# Recognizing a Mixed Polar and Nonpolar Site with a Helical Minibinder

The binding site on the organic hydroperoxide resistance transcriptional regulator posed a problem of mixed chemistry. Aromatic and aliphatic side chains lay among amides, hydroxyls and charges of both signs, so covering nonpolar surface also risked stripping water from polar groups. The binder was a three-helix protein of 70 residues.

Target sequence: MALESKSVSTQLSFALYGAANRMVRLHKPFLEPLGLTFPQYLVILALLEGAPLSVGELGARLDMDTGTITPLVKRLEVAGFVTRKRDPADERRVLVDLTSRGRALEAKVRGISGKIKTACQLTDRGLDDLRRTLEALAHPADE

Starting binder sequence: SSEEEDAEIDREAEMFIRRARSEFGLSDDETAALRRIAEQQAEDAKKDPDGREDMRLLLKRFMRLMRALQ

This is the structural model for those sequences.
């Protein structure tokens, strides 16, 4: 049986993987002037929503394991956008916080989503519909 | 080094393609389509200091999506 559902799910998965790669590429011209890579941009956004966060909390929010999140945070520290400090209450935790330079990026970083919507020719409603569909796909029993 | 990191990126992409082909029973045509996307991502990753980290995230999300849709 050449399964229609198998072929469709493969086509969808490849389309989503390709689209995710294109989204990363679309961000690069807007991030380069800020001195940020795409994963660094994701870390900055998470910290702007609530800092400090431990490295573990950042990894969990961004679905990144330790081998992925740790080099990103180290590079952001070297660039002067974040600090890393061991939690005095728990030596196993490393807390990450924005520097004043990192916080100064907020307006530019938050403005990138609007530039991406324009580059993709998406409306706010179109983007929200796409987000809802992707969330339902990832969490079919979320209701 | 830069050359060593590039080789590691290529190896990670190749291992990803082989794993996906094996785990999901991809046809030769499907494997070739996946390879085109993954190789472009690997080339993009070589251009950025955090390219490996970005690549690993997207590869992980792809595998999770494929497993969810089986």
């Amino acid at each position: 049986m050449a399964l229609e559902s198998k072929s469709v799910s493969t086509q969808l998965s490849f389309a989503l993987y390709g689209a995710a790669n294109r989204m990363v590429r679309l961000h690069k011209p807007f991030l380069e002037p800020l001195g940020l890579t795409f994963p660094q941009y994701l870390v900055i956004l998470a910290l702007l929503e609530g800092a400090p966060l431990s490295v573990g909390e950042l990894g969990a929010r961004l679905d990144m394991d330790t081998g992925t999140i740790t080099p990103l945070v180290k590079r952001l520290e070297v660039a002067g956008f974040v600090t890393r400090k061991r939690d005095p209450a728990d030596e196993r935790r490393v807390l990450v916080d924005l520097t004043s330079r990192g916080r100064a990026l907020e307006a530019k970083v938050r403005g990138i989503s609007g530039k991406i919507k324009t580059a993709c020719q998406l409306t706010d409603r179109g983007l929200d519909d796409l987000r809802r569909t992707l969330e339902a796909l990832a969490h079919p029993a979320d209701e | 080094s830069s050359e060593e990191e590039d080789a590691e990126i290529d190896r990670e992409a190749e291992m990803f393609i082989r794993r996906a082909r094996s785990e999901f029973g991809l046809s030769d045509d499907e494997t070739a389509a996946l390879r085109r996307i993954a190789e472009q991502q690997a080339e993009d990753a070589k251009k950025d200091p955090d390219g490996r980290e970005d690549m690993r995230l997207l590869l992980k999300r792809f595998m999770r999506l494929m497993r969810a849709l089986q």

All structures and effects described here were computed, by predicting each complex and evaluating its interface, and none was measured. Every mutant was built from, and compared with, the best design so far, initially the starting binder.

## Methionine in place of Gln40, glutamate in place of Asp54, methionine in place of Phe62

This triple mutant was expected to reduce affinity greatly. Originally, binder Gln40 grazed target Arg25, Asp54 lay against target Val24 and Pro39, and Phe62 covered target Ser13, Phe14 and Tyr17. The mutant could not be placed reliably on the target, and no single mutation could be blamed.

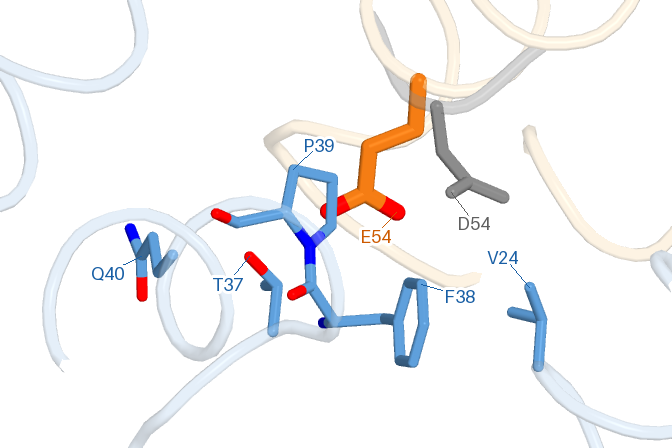
Glutamate (orange) in place of Asp54 (gray), overlaid on the earlier design's pose, with target residues including Val24, Phe38 and Pro39 in blue. Throughout, dashed lines are the polar contacts of just the one model drawn; only those that persist from model to model count as bonds in the text.

## Glutamine in place of Met66

Glutamine at this helix 3 position was expected to reduce affinity. Met66 had rested against target Ser13. A polar amide may have suited that contact less well, but the mutant's binding geometry was too uncertain to tell.

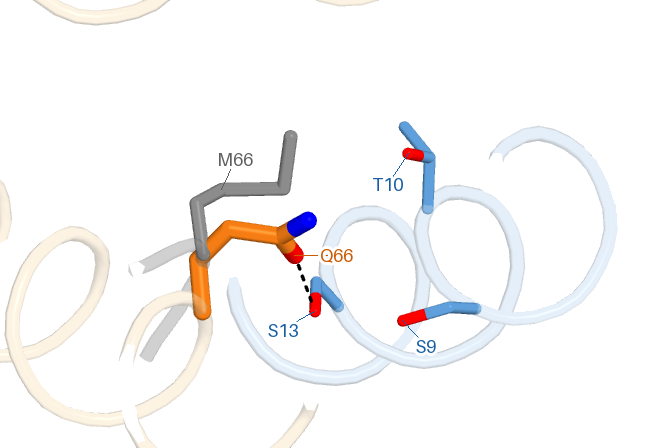
Glutamine in place of Met66, with target Ser9, Thr10 and Ser13.

## Isoleucine in place of Ala33, tyrosine in place of Arg61, tryptophan in place of Phe62

Reduced affinity was predicted for this combination. Ala33 and Phe62 had both contacted target Phe14, while Arg61 skirted target Leu62 and Asp63. Larger side chains might have crowded Phe14, although no dependable bound arrangement emerged to support that idea.

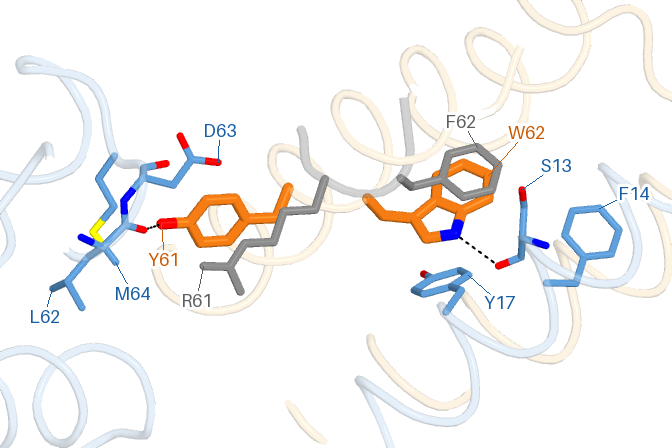
Tryptophan in place of Phe62 and tyrosine in place of Arg61, with target Phe14, Tyr17, Leu62 and Asp63.

## Methionine in place of Asp54

This helix 3 mutation was expected to enhance affinity greatly, and it was carried forward. Methionine kept the aspartate's contacts with target Val24 and Pro39 and also reached target Phe38. A flexible, uncharged chain probably suited this nonpolar patch better than a carboxylate, which is costly to dehydrate. Binder Lys60 also gained a hydrogen bond to the backbone of target Asp63, and binder Arg61 a salt bridge to its side chain.

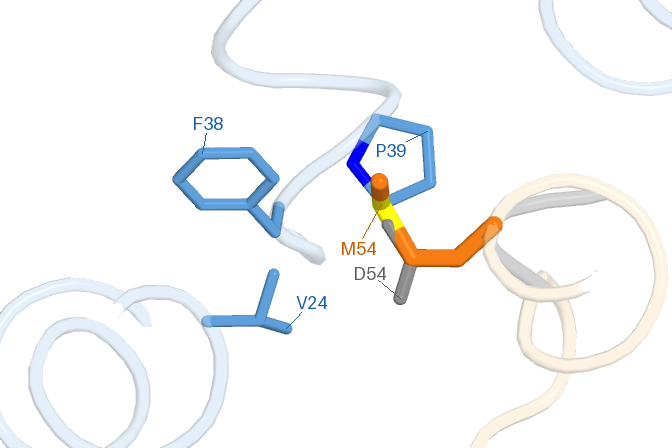
Methionine in place of Asp54, with target Val24, Phe38 and Pro39.

## Glutamine in place of Leu58

Predicted affinity was essentially unchanged, and the mutant was set aside. From helix 3, leucine had touched target Ala20 and Asn21. Glutamine kept the first contact and hydrogen-bonded to Asn21, apparently an even trade.

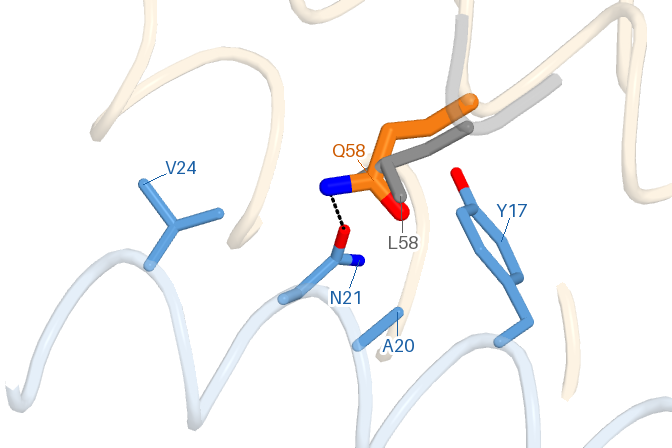
Glutamine in place of Leu58, with target Tyr17, Ala20, Asn21 and Val24.

## Phenylalanine in place of Arg64

The aromatic replacement was expected to reduce affinity sharply. Arg64, in helix 3, had formed a salt bridge with target Asp63, whereas phenylalanine merely brushed target Ala138. Binder Lys60 also lost its hydrogen bond to Asp63, and binder Leu65 its contact with target Ser13. The target's acidic loop seemed to favor a positive partner.

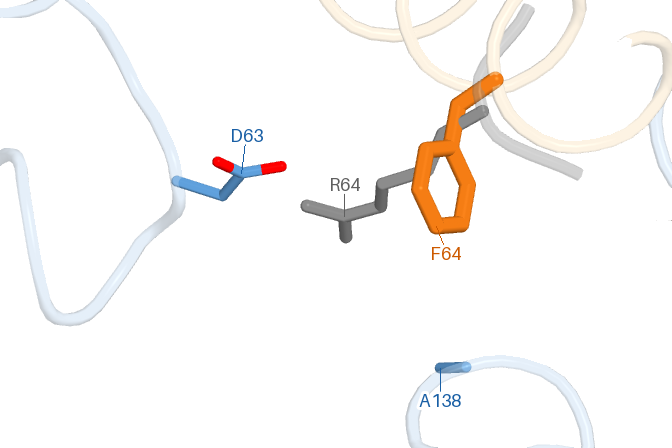
Phenylalanine in place of Arg64, with target Asp63 and Ala138.

## Leucine in place of Asp48

This loop mutation was expected to reduce affinity. Asp48 only grazed target Thr37 in the best design so far, though it had paired with target Lys28 in the starting complex. Leucine leaned against Lys28 without balancing its charge, and binder Arg61 lost its salt bridge to target Asp63. Either could have contributed.

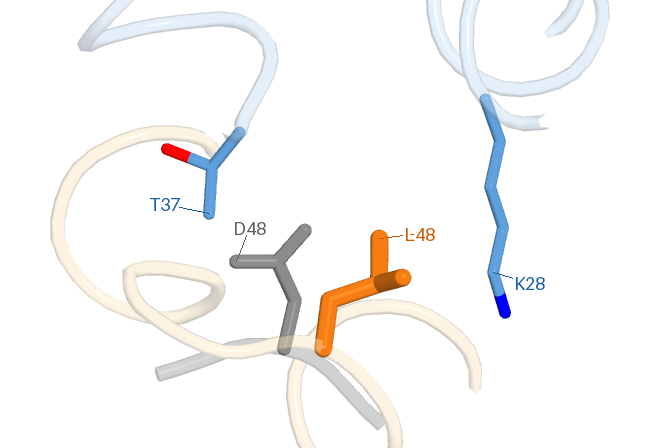
Leucine in place of Asp48, with target Lys28 and Thr37.

## Methionine in place of Glu53

Enhanced affinity was predicted, making this mutant the best design so far. Methionine, early in helix 3, gave up a salt bridge to target Arg75 but retained contact with target Thr68 and Leu72 and added Pro39. Nonpolar coverage plausibly outweighed the ion pair. Contacts also shifted elsewhere, with binder Gln40 hydrogen-bonding to target Asn21 and binder Phe16 leaving target Tyr17.

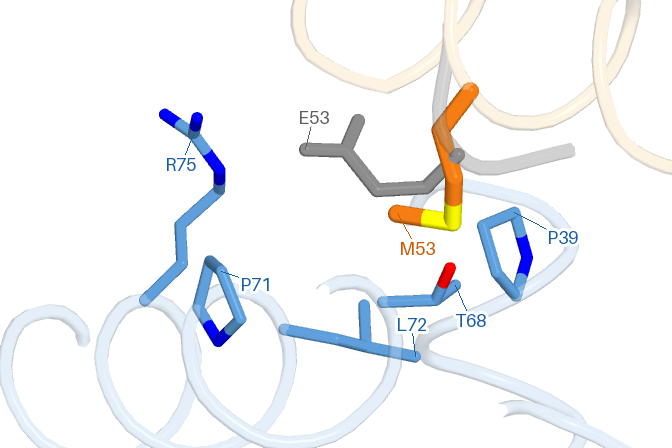
Methionine in place of Glu53, with target Pro39, Thr68, Leu72 and Arg75.

## Methionine in place of Gln41

Here in helix 2, methionine was expected to reduce affinity greatly. It lay against target Tyr17 and Asn21 as glutamine had, but lacked the hydrogen bond to Tyr17. Neighboring binder Gln40 also lost its bond to Asn21. Similar bulk apparently could not substitute for the amide's polar interaction.

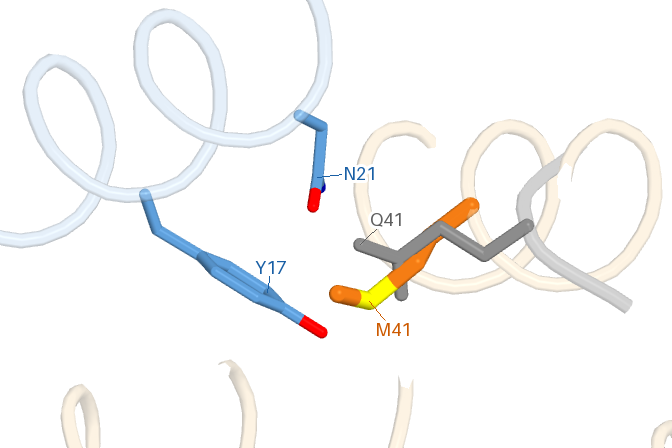
Methionine in place of Gln41, with target Tyr17 and Asn21.

## Valine in place of Pro49, glutamine in place of Leu58 and Leu59

Together these mutations were expected to enhance affinity, and all three were kept. In the loop, valine settled against target Arg75, which proline had scarcely reached. Both leucines had contacted target Tyr17, whereas the glutamines only skimmed it. Elsewhere, binder Phe16 regained Tyr17, and binder Phe24 gained a backbone hydrogen bond with target Lys6. These mixed changes did not clearly explain the gain or credit any one mutation.

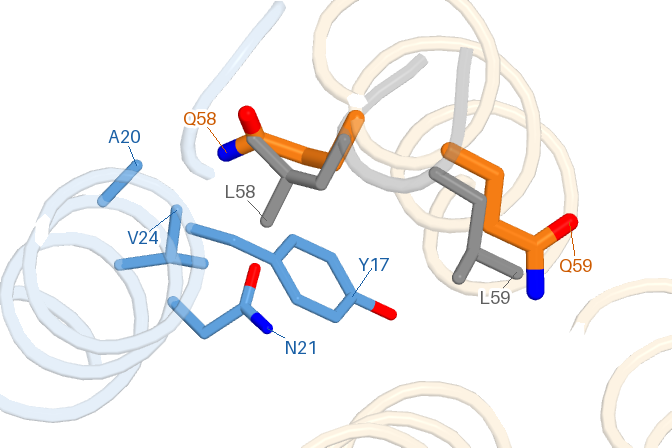
Glutamine in place of Leu58 and Leu59, with target Tyr17, Ala20, Asn21 and Val24.

## Phenylalanine in place of Met53, arginine in place of Lys60, asparagine in place of Arg64

This helix 3 mutant was expected to reduce affinity. Phenylalanine met target Thr68 and Leu72 but missed Pro39. The salt bridges from Lys60 to target Asp65 and from Arg64 to target Asp63 disappeared, and neither replacement found a stable partner, even though arginine preserved lysine's charge. The individual costs could not be separated.

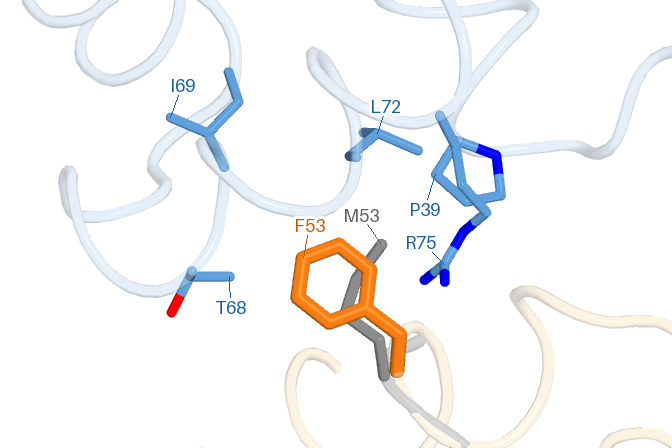
Phenylalanine in place of Met53, with target Pro39, Thr68, Leu72 and Arg75.

## Phenylalanine in place of Leu65

Affinity was expected to stay about the same, so leucine remained. The ring preserved contacts with target Ser13 and Leu16 and added Leu12, while binder Phe24 lost its backbone hydrogen bond. Wider contact late in helix 3 brought no evident net benefit.

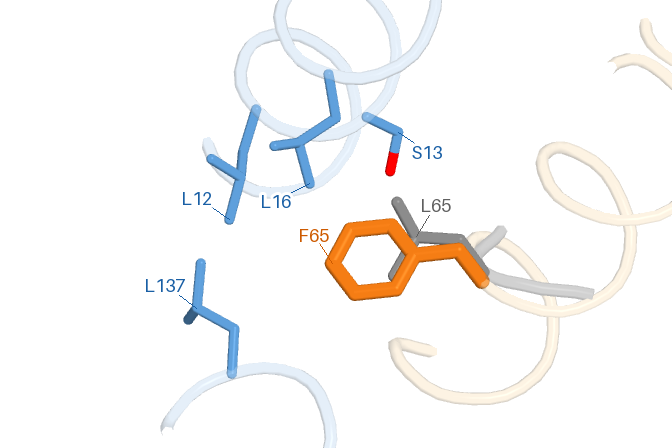
Phenylalanine in place of Leu65, with target Leu12, Ser13, Leu16 and Leu137.

## Glutamine in place of Asp44

This helix 2 mutation left predicted affinity much as it was and was not retained. Glutamine still lay along target Arg25, without the aspartate's salt bridge. A new hydrogen bond from binder Gln40 to Arg25 may have compensated.

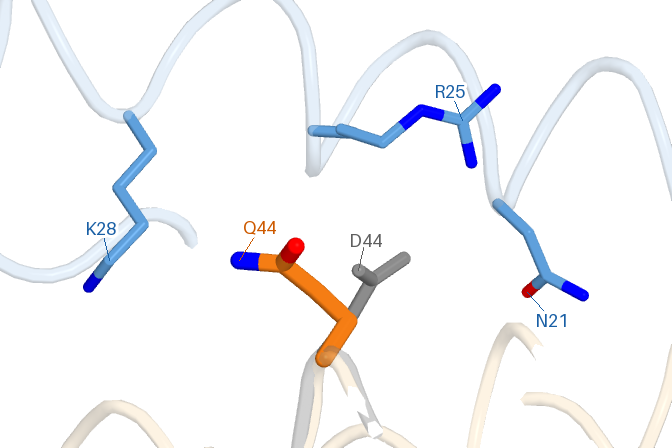
Glutamine in place of Asp44, with target Asn21, Arg25 and Lys28.

## Valine in place of Asp50

A large reduction in affinity was expected from valine at the start of helix 3. Aspartate had hydrogen-bonded to the target's Thr37 and Gln40 and paired with its Arg75. Valine maintained contact with target Thr37 and Pro39 but forfeited that polar network, the likely source of the penalty. Binder Asp48 also lost its salt bridge to target Lys28.

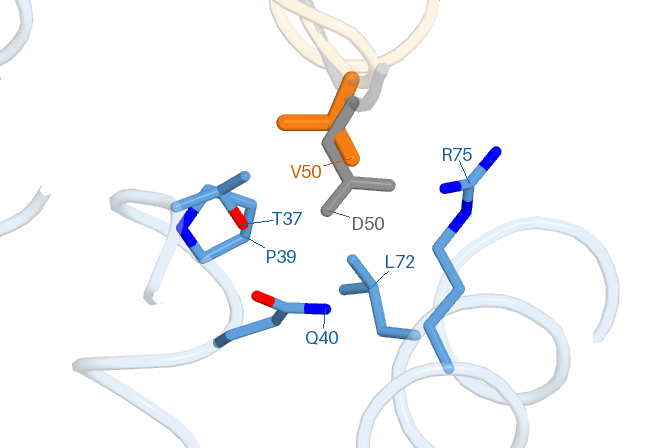
Valine in place of Asp50, with target Thr37, Pro39, Gln40 and Arg75.

## Glutamine in place of Phe24

No appreciable change in affinity was predicted, and phenylalanine stayed in helix 1. Both residues made a backbone hydrogen bond with target Lys6, an interaction that apparently did not need the ring.

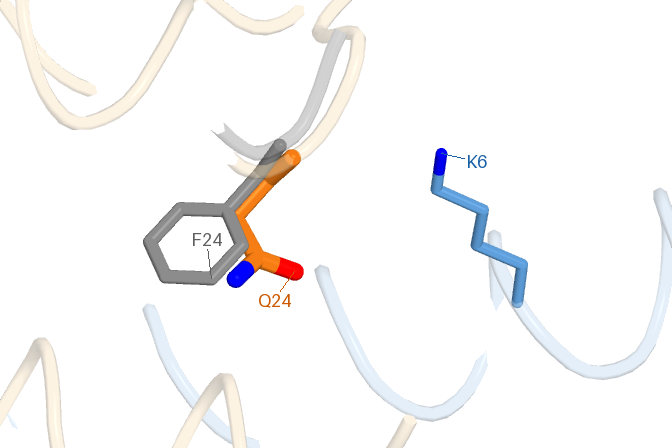
Glutamine in place of Phe24, with target Lys6.

## Aspartate in place of Glu3

Shortening this helix 1 side chain was expected to leave affinity about level, and the mutation was not adopted. Neither acid made lasting contact with the target. Binder Phe24 lost its bond to target Lys6, suggesting that this bond mattered little.

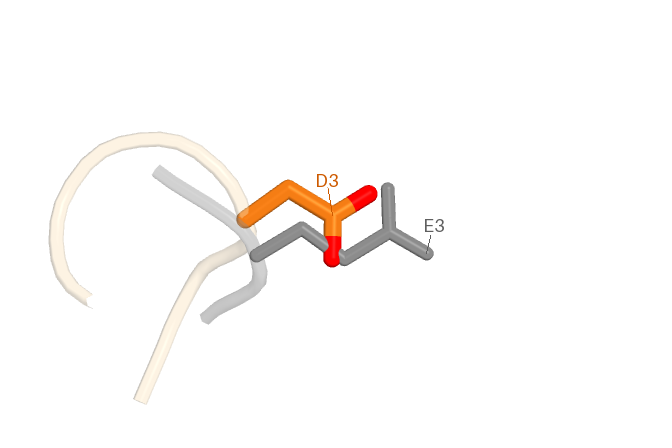
Aspartate in place of Glu3, with no target residue near enough to be drawn.

## The resulting design and the target's preferences

The best design overall carried methionine in place of Glu53 and Asp54, valine in place of Pro49, and glutamine in place of Leu58 and Leu59. These mutations were expected to enhance affinity greatly over the starting binder, and the interface was predicted with confidence.

Final binder sequence: SSEEEDAEIDREAEMFIRRARSEFGLSDDETAALRRIAEQQAEDAKKDVDGRMMMRLQQKRFMRLMRALQ

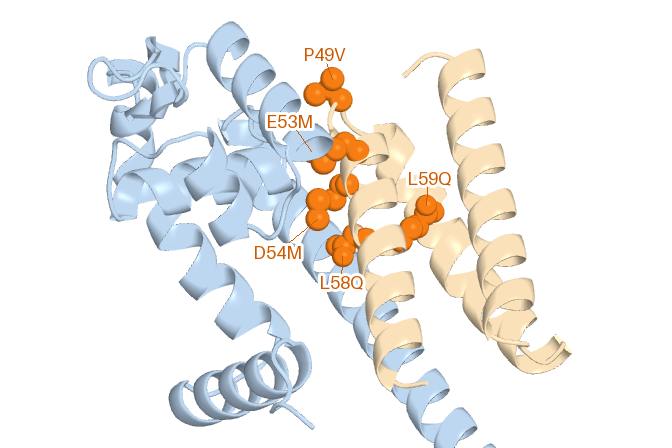
The final complex, with the target pale blue, the binder pale orange and side chains that differ from the start as orange spheres.

The predictions favored flexible nonpolar side chains at binder positions 53 and 54, where methionines covered the target's Phe38, Pro39, Thr68 and Leu72. They also favored specific polar partners: Asp50 for target Thr37, Gln40 and Arg75, Gln41 for target Tyr17 and Asn21, and Arg64 for target Asp63. Aspartate was preferred to leucine at binder position 48. With less structural certainty, the results supported keeping binder Met66 and Phe62 against the target helix bearing Ser13, although Phe62 was never changed alone. Binder positions 3, 24, 44, 58 and 65 tolerated the replacements tried.

The change most clearly to be avoided was a hydrophobic replacement for binder Gln41, Asp50 or Arg64. Predicted affinity was best served by covering the target's nonpolar patch while keeping these hydrogen bonds and salt bridges intact.